Biochemist: The target is a bacterial secreted protein: MESLTTRLVVGSKSNMKAGPLLHERHQLSAEAFVELRIWRVPRRVPGSNHDLKYALAYVVGGICVLRYDNEAGKGDHRHVGKSETPYAFTTPAALLADFWKDVDQWKPE

The starting minibinder is: MTIYEIKERRLRRYGRIIARILTTLMSESGASPAATRAALEENERLAAGLIRKVRRAHRRWKRRRGLQ

Here is the predicted structure of the unmutated complex.
Amino acid sequence: MESLTTRLVVGSKSNMKAGPLLHERHQLSAEAFVELRIWRVPRRVPGSNHDLKYALAYVVGGICVLRYDNEAGKGDHRHVGKSETPYAFTTPAALLADFWKDVDQWKPE
Amino acid sequence: MTIYEIKERRLRRYGRIIARILTTLMSESGASPAATRAALEENERLAAGLIRKVRRAHRRWKRRRGLQ
Repeated sequence: MESLTTRLVVGSKSNMKAGPLLHERHQLSAEAFVELRIWRVPRRVPGSNHDLKYALAYVVGGICVLRYDNEAGKGDHRHVGKSETPYAFTTPAALLADFWKDVDQWKPE
Repeated sequence: MTIYEIKERRLRRYGRIIARILTTLMSESGASPAATRAALEENERLAAGLIRKVRRAHRRWKRRRGLQ
């Protein structure tokens, strides 16, 4: 049986550089873009069970209509317009896939 | 071009962008080659599923309008 401490040490942040891992902005149309920011921090993010901070944003007409982040110290969460819900973070790949699905499903007015 | 065709082109573009990024991101976070491969496969599955949903919606739209 592998403990949480053993798992953290094996994949621990002591073997990984803290710092930015992803910072990209992609224009989707004249009025819409995504910004993807992920970085590793030296210890577990407050409210999360992992060491990745992130802010993924979809901006349409100057308004952020979708956001995934854990920067506020409140753990992993998802914003759709003014609605905020907890987000079940698993992997960076799942995070990006979930964000992409929301971007695809978002409908302009 | 229909709104459904535009959505499909966007999904394919996103799939390619995310696949490129995933290789870098998984390496920078210390993931094994096997874990990176699994993430890329998952991304492909998700993209394919989304494209199938768009294609189904497009076919339903055509049927409602009498187009085939």

Structural biologist: Every structure and binding effect here is a model's prediction, untested by experiment.

Biochemist: What does Y14R do in the binder's first helix?

Structural biologist: The starting binder cannot be placed reliably on the target, so its contacts are unknown. Predicted stability is essentially unchanged, and the start remains the incumbent, our best design so far.

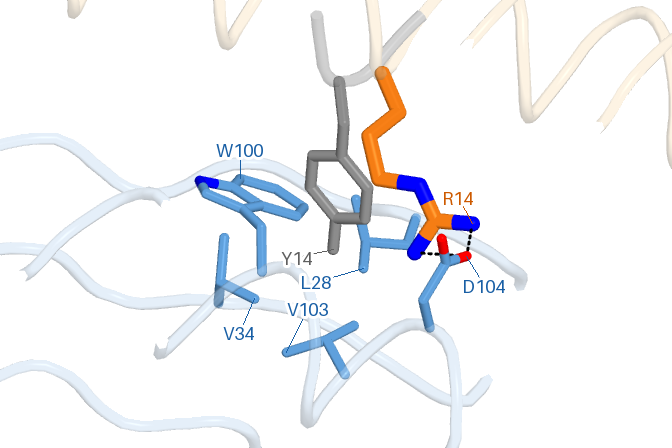
Y14R near target Leu28, Trp100 and Asp104, with the old side chain gray, the new one orange and target residues blue. Throughout, dashed lines are the polar contacts of just the one model drawn; the text counts only contacts that most of the models share.

Biochemist: And L11F/R20Y, in the same helix?

Structural biologist: The pair is predicted to destabilize the complex. Placement stays uncertain, so contacts cannot explain why.

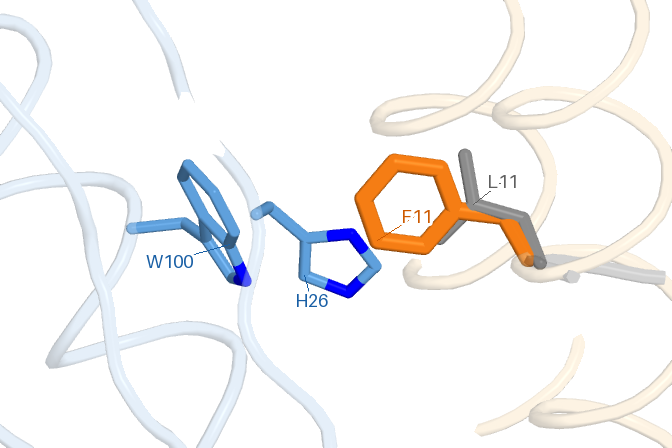
L11F near target His26 and Trp100, with the old binder overlaid on the new pose.

Biochemist: What about R20M/I21K?

Structural biologist: Destabilization is predicted here too, with no dependable geometry to show which replacement matters.

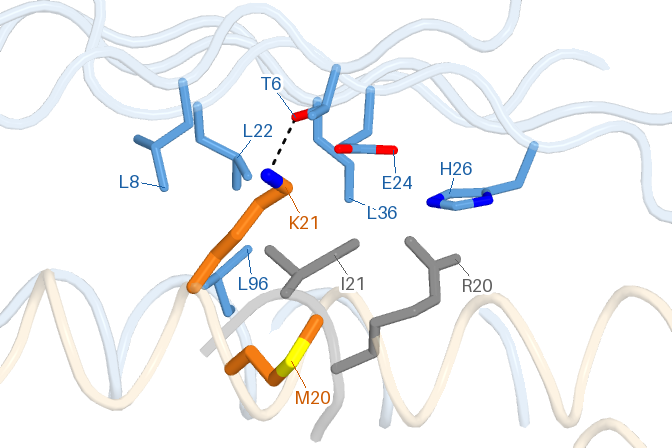
R20M/I21K near target Leu22, Glu24, His26 and Leu96.

Biochemist: How does Y14L/I18Y fare, moving the aromatic ring one turn along?

Structural biologist: It leaves predicted stability about level and the placement unresolved. The incumbent stays.

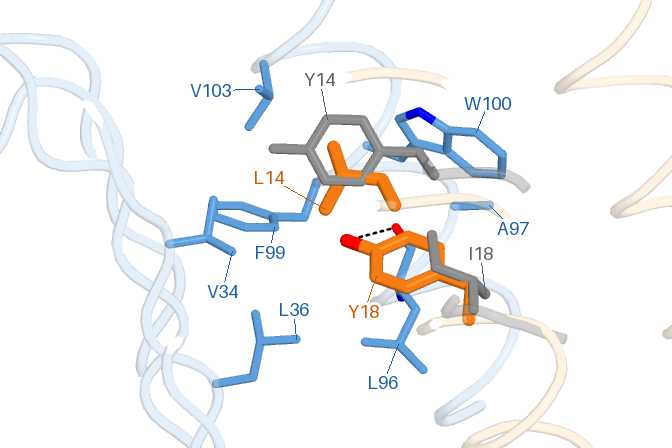
Y14L/I18Y near target Leu96, Trp100 and Val103.

Biochemist: And R20V alone?

Structural biologist: It is predicted to destabilize the complex. Losing the charge or valine's poor fit to helices could be responsible, but there are no trustworthy contacts to judge by.

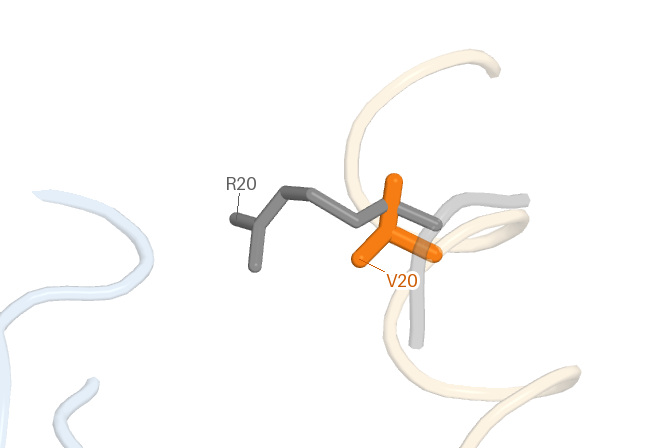
R20V, with the old binder overlaid on the new pose and no target residue nearby.

Biochemist: What happens with L11R/E28R, toward opposite ends of the first helix?

Structural biologist: Neither old residue has known partners. The pair is predicted to stabilize the complex greatly and becomes the incumbent, now with a credible placement. Binder Arg11 forms a salt bridge with target Asp104, while binder Arg28 lies against target Leu21 and hydrogen-bonds to its backbone. They may pin the helix at both ends, though this round cannot divide the credit.

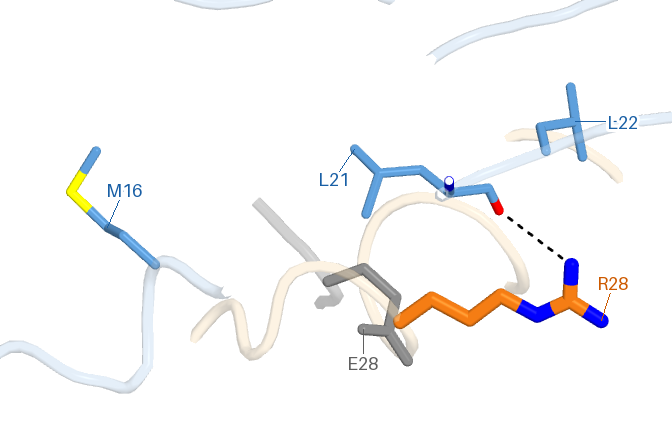
E28R near target Met16, Leu21 and Leu22.

Biochemist: What about T24L/L25W, between those positions?

Structural biologist: Binder Thr24 touches target Leu22, and binder Leu25 nestles among target Leu21, Ile38 and Pro92. A large destabilization is predicted, and the placement becomes uncertain again. Tryptophan may be too bulky for that space, although T24L could contribute.

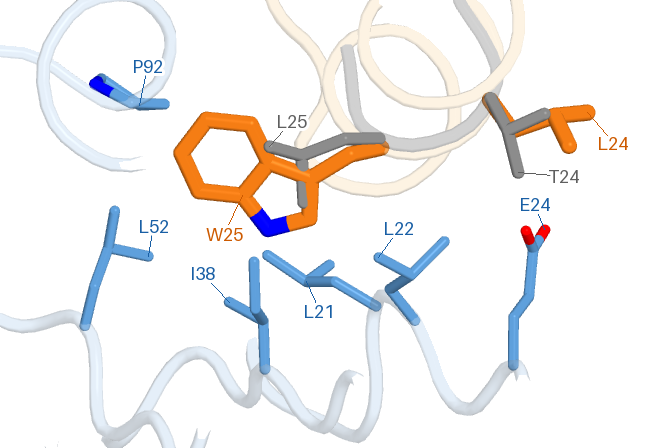
T24L/L25W overlaid on the earlier pose, near target Leu21, Leu22, Ile38 and Pro92.

Biochemist: And S29M/K53E, one replacement in each helix?

Structural biologist: Binder Ser29 touches target Leu21, and binder Lys53 sits near the similarly charged target Lys101. The model predicts a far more stable complex, so both replacements join the incumbent. Binder Met29 reaches target Leu21 and Leu52 and makes a backbone hydrogen bond to target Arg40. Binder Glu53 forms a salt bridge with Lys101. Added hydrophobic contact and turning repulsion into attraction may both help.

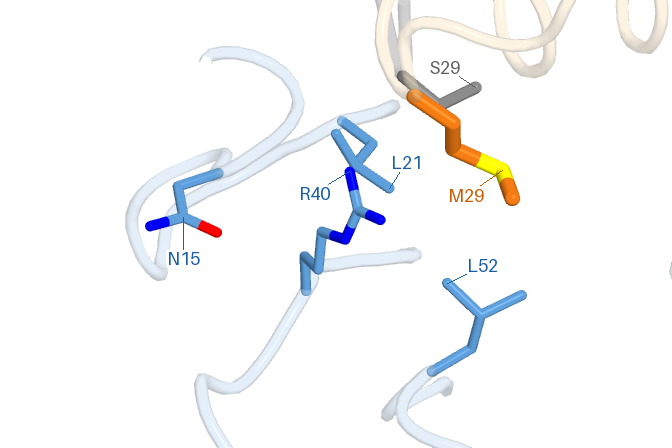
S29M near target Leu21, Arg40 and Leu52.

Biochemist: What does L22K do?

Structural biologist: The binder's Leu22, in the first helix, rests against target Pro92, Ala93 and Leu96. Lysine is predicted to destabilize the complex severely. It keeps only the Ala93 contact, and hydrogen bonds from binder Met29 to target Arg40 and binder Glu42 to target Thr91 disappear. This nonpolar patch probably accommodates charge poorly.

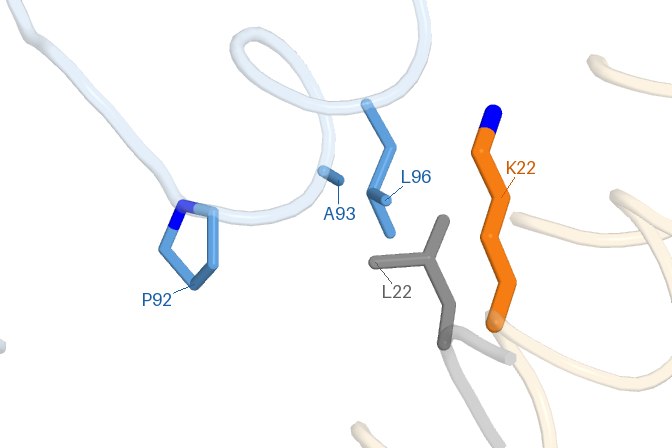
L22K near target Pro92, Ala93 and Leu96.

Biochemist: And M29R, where methionine touches target Leu21 and Leu52?

Structural biologist: Predicted stability falls sharply. The arginine finds no lasting partner and the binder sits differently, suggesting that those leucines need a nonpolar neighbor.

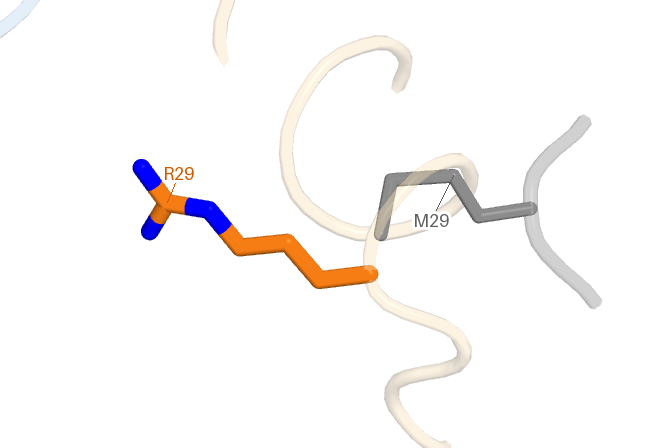
M29R, with the old binder overlaid on the new pose and no target residue nearby.

Biochemist: What about R28E, restoring the starting residue?

Structural biologist: Binder Arg28 touches target Leu21 and bonds to its backbone. Reversion is predicted to destabilize the complex greatly. Glutamate still touches Leu21 but loses the hydrogen bond, presumably because it cannot donate one to a carbonyl. Binder Met29 also leaves Leu21, and binder Arg10 loses its bond to the backbone of target Asp104.

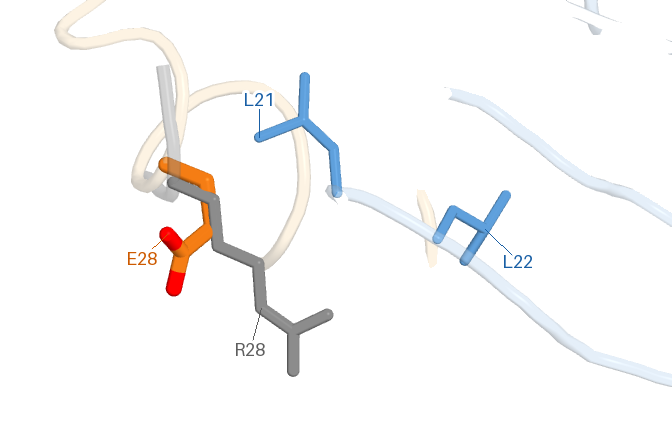
R28E near target Leu21 and Leu22.

Biochemist: How does R20M/E42N compare?

Structural biologist: Binder Arg20 makes a salt bridge with target Glu24 and a hydrogen bond with target His26. Binder Glu42, in the second helix, hydrogen-bonds to target Thr91 and touches Ala93 nearby. The predicted complex is much less stable. The binder repositions, and neither new residue holds a contact. Every variant replacing Arg20 fares worse, which points toward that loss without clearing E42N.

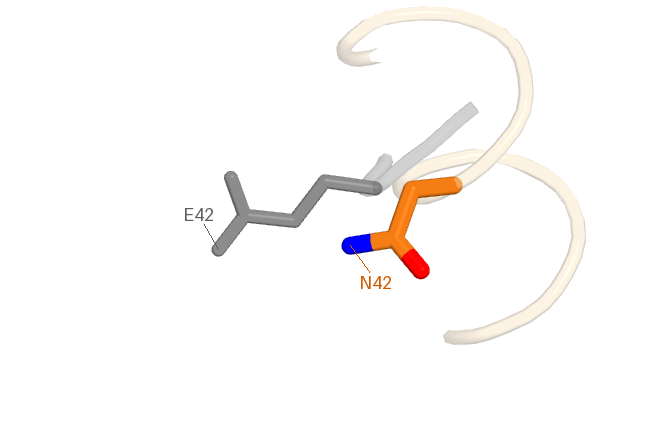
E42N, with the old binder overlaid on the new pose and no target residue nearby.

Biochemist: And R28M, at the arginine bonded to target Leu21?

Structural biologist: It is predicted to destabilize the complex heavily. The binder adopts another arrangement, with methionine making no persistent contact. Together with R28E, this suggests that the position needs a hydrogen-bond donor as well as length.

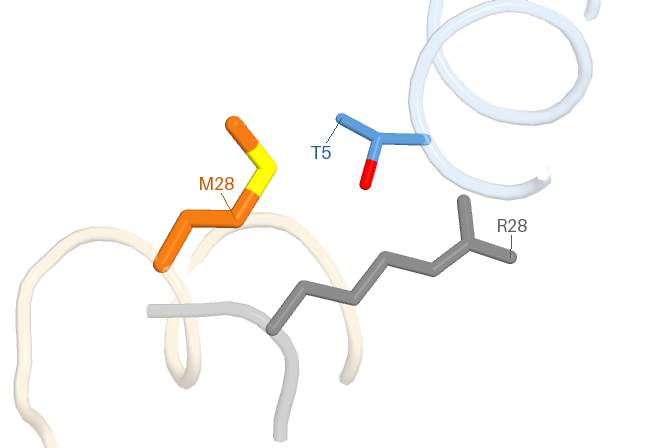
R28M near target Thr5, with the old binder overlaid on the new pose.

Biochemist: What comes of I17L/E42L?

Structural biologist: Binder Ile17, in the first helix, touches target Trp100, while binder Glu42 engages target Thr91 and Ala93. Predicted stability hardly moves, so the incumbent stays. Binder Leu17 meets target His26 instead, and binder Leu42 keeps only Ala93. Elsewhere, contacts form with target Leu28 and Pro92 while some with target Leu96 and Asp104 lapse, so gains may offset losses.

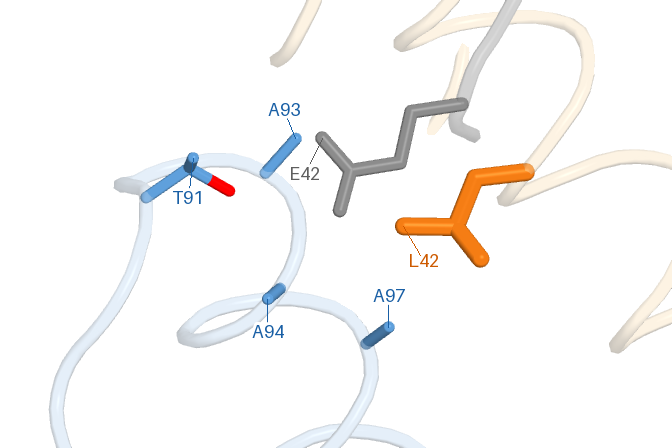
E42L near target Thr91, Ala93, Ala94 and Ala97.

Biochemist: And I18S, in the middle of the first helix?

Structural biologist: Binder Ile18 leans on target Leu96 and Trp100. Serine is predicted to stabilize the complex and enters the incumbent. It still touches Leu96 and now hydrogen-bonds to Trp100. Binder Lys7 gains a salt bridge with target Asp104 and a bond to its backbone, while binder Arg10 loses its own backbone bond there. Binder Arg13 also bonds to the backbone of target Gln27. The smaller, polar side chain may let the helix settle more favorably.

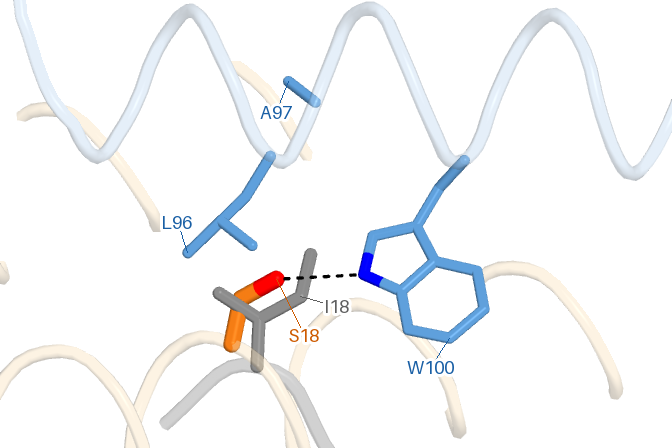
I18S near target Leu96, Ala97 and Trp100.

Biochemist: What about R10A/M29A?

Structural biologist: In the first helix, binder Arg10 pairs with target Asp104, and binder Met29 touches target Leu21 and Leu52. Strong destabilization is predicted. Neither alanine maintains contact, the binder shifts, and the new bonds from its Lys7 and Arg13 vanish. Shortening both side chains probably loosens the two ends of the interface.

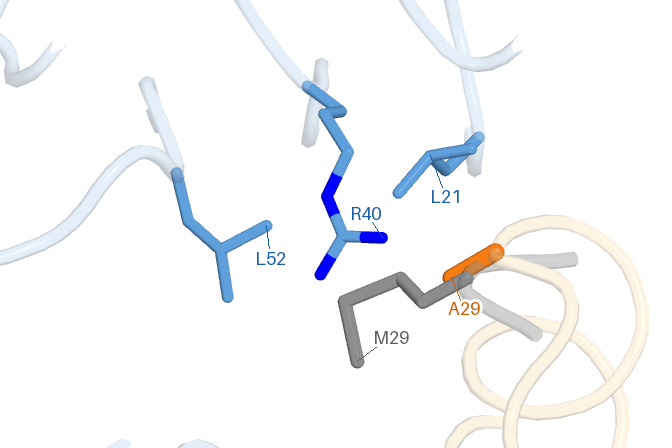
M29A near target Leu21, Arg40 and Leu52.

Biochemist: And Y14W/E53L?

Structural biologist: Binder Tyr14 lies against target Trp100 and Asp104, and binder Glu53 pairs with target Lys101. These replacements are predicted to destabilize the complex greatly. Tryptophan adds contacts with target Leu28 and Val103, but binder Leu53 has no stable partner, and the bonds from binder Lys7 and Arg13 are lost. The missing polar interactions may outweigh contacts gained here and elsewhere, though neither replacement is tested alone.

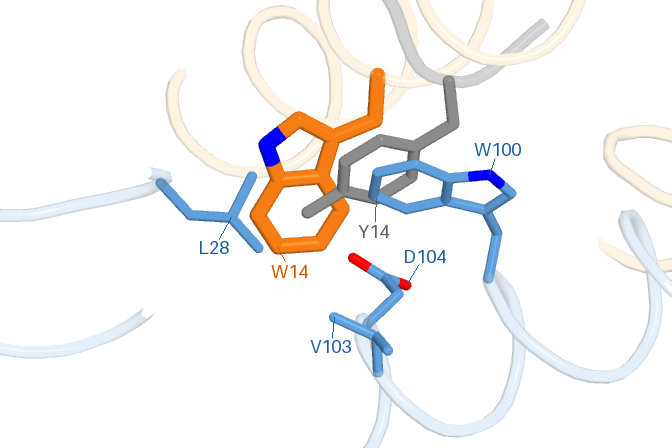
Y14W near target Leu28, Trp100, Val103 and Asp104.

Biochemist: Which design ranks highest overall?

Structural biologist: The incumbent carrying L11R/I18S/E28R/S29M/K53E, with a confidently modelled interface and far greater predicted stability than the starting complex: MTIYEIKERRRRRYGRISARILTTLMSRMGASPAATRAALEENERLAAGLIREVRRAHRRWKRRRGLQ

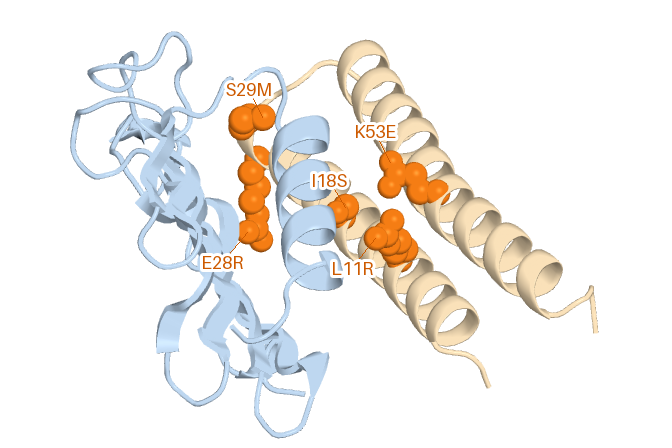
The final complex, with the target pale blue, the binder pale orange and side chains differing from the start as orange spheres.

Biochemist: What does this target want from a binder?

Structural biologist: The predictions favor a largely hydrophobic helical face held by polar contacts. Binder Ile21, Leu22, Leu25 and Met29 cover the target's nonpolar surface around Leu21, Leu52, Pro92 and Leu96. Binder Tyr14 and Ile17 meet target Trp100, where a small hydrogen-bonding serine at binder position 18 is preferred to isoleucine.

Around that core, they favor positive side chains at binder positions 7, 10 and 11 facing target Asp104, and at 20 facing target Glu24. Arginines at 13 and 28 supply hydrogen bonds to the target's backbone. The second helix contributes Leu46 and Leu50 for packing and Glu53 opposite target Lys101, although the evidence for Glu53 comes from paired replacements.

They disfavor charge at binder positions 22 and 29 and the loss of Arg20 or Arg28. Less certainly, they argue against extra bulk at 24 and 25 and against giving up salt bridges for more packing.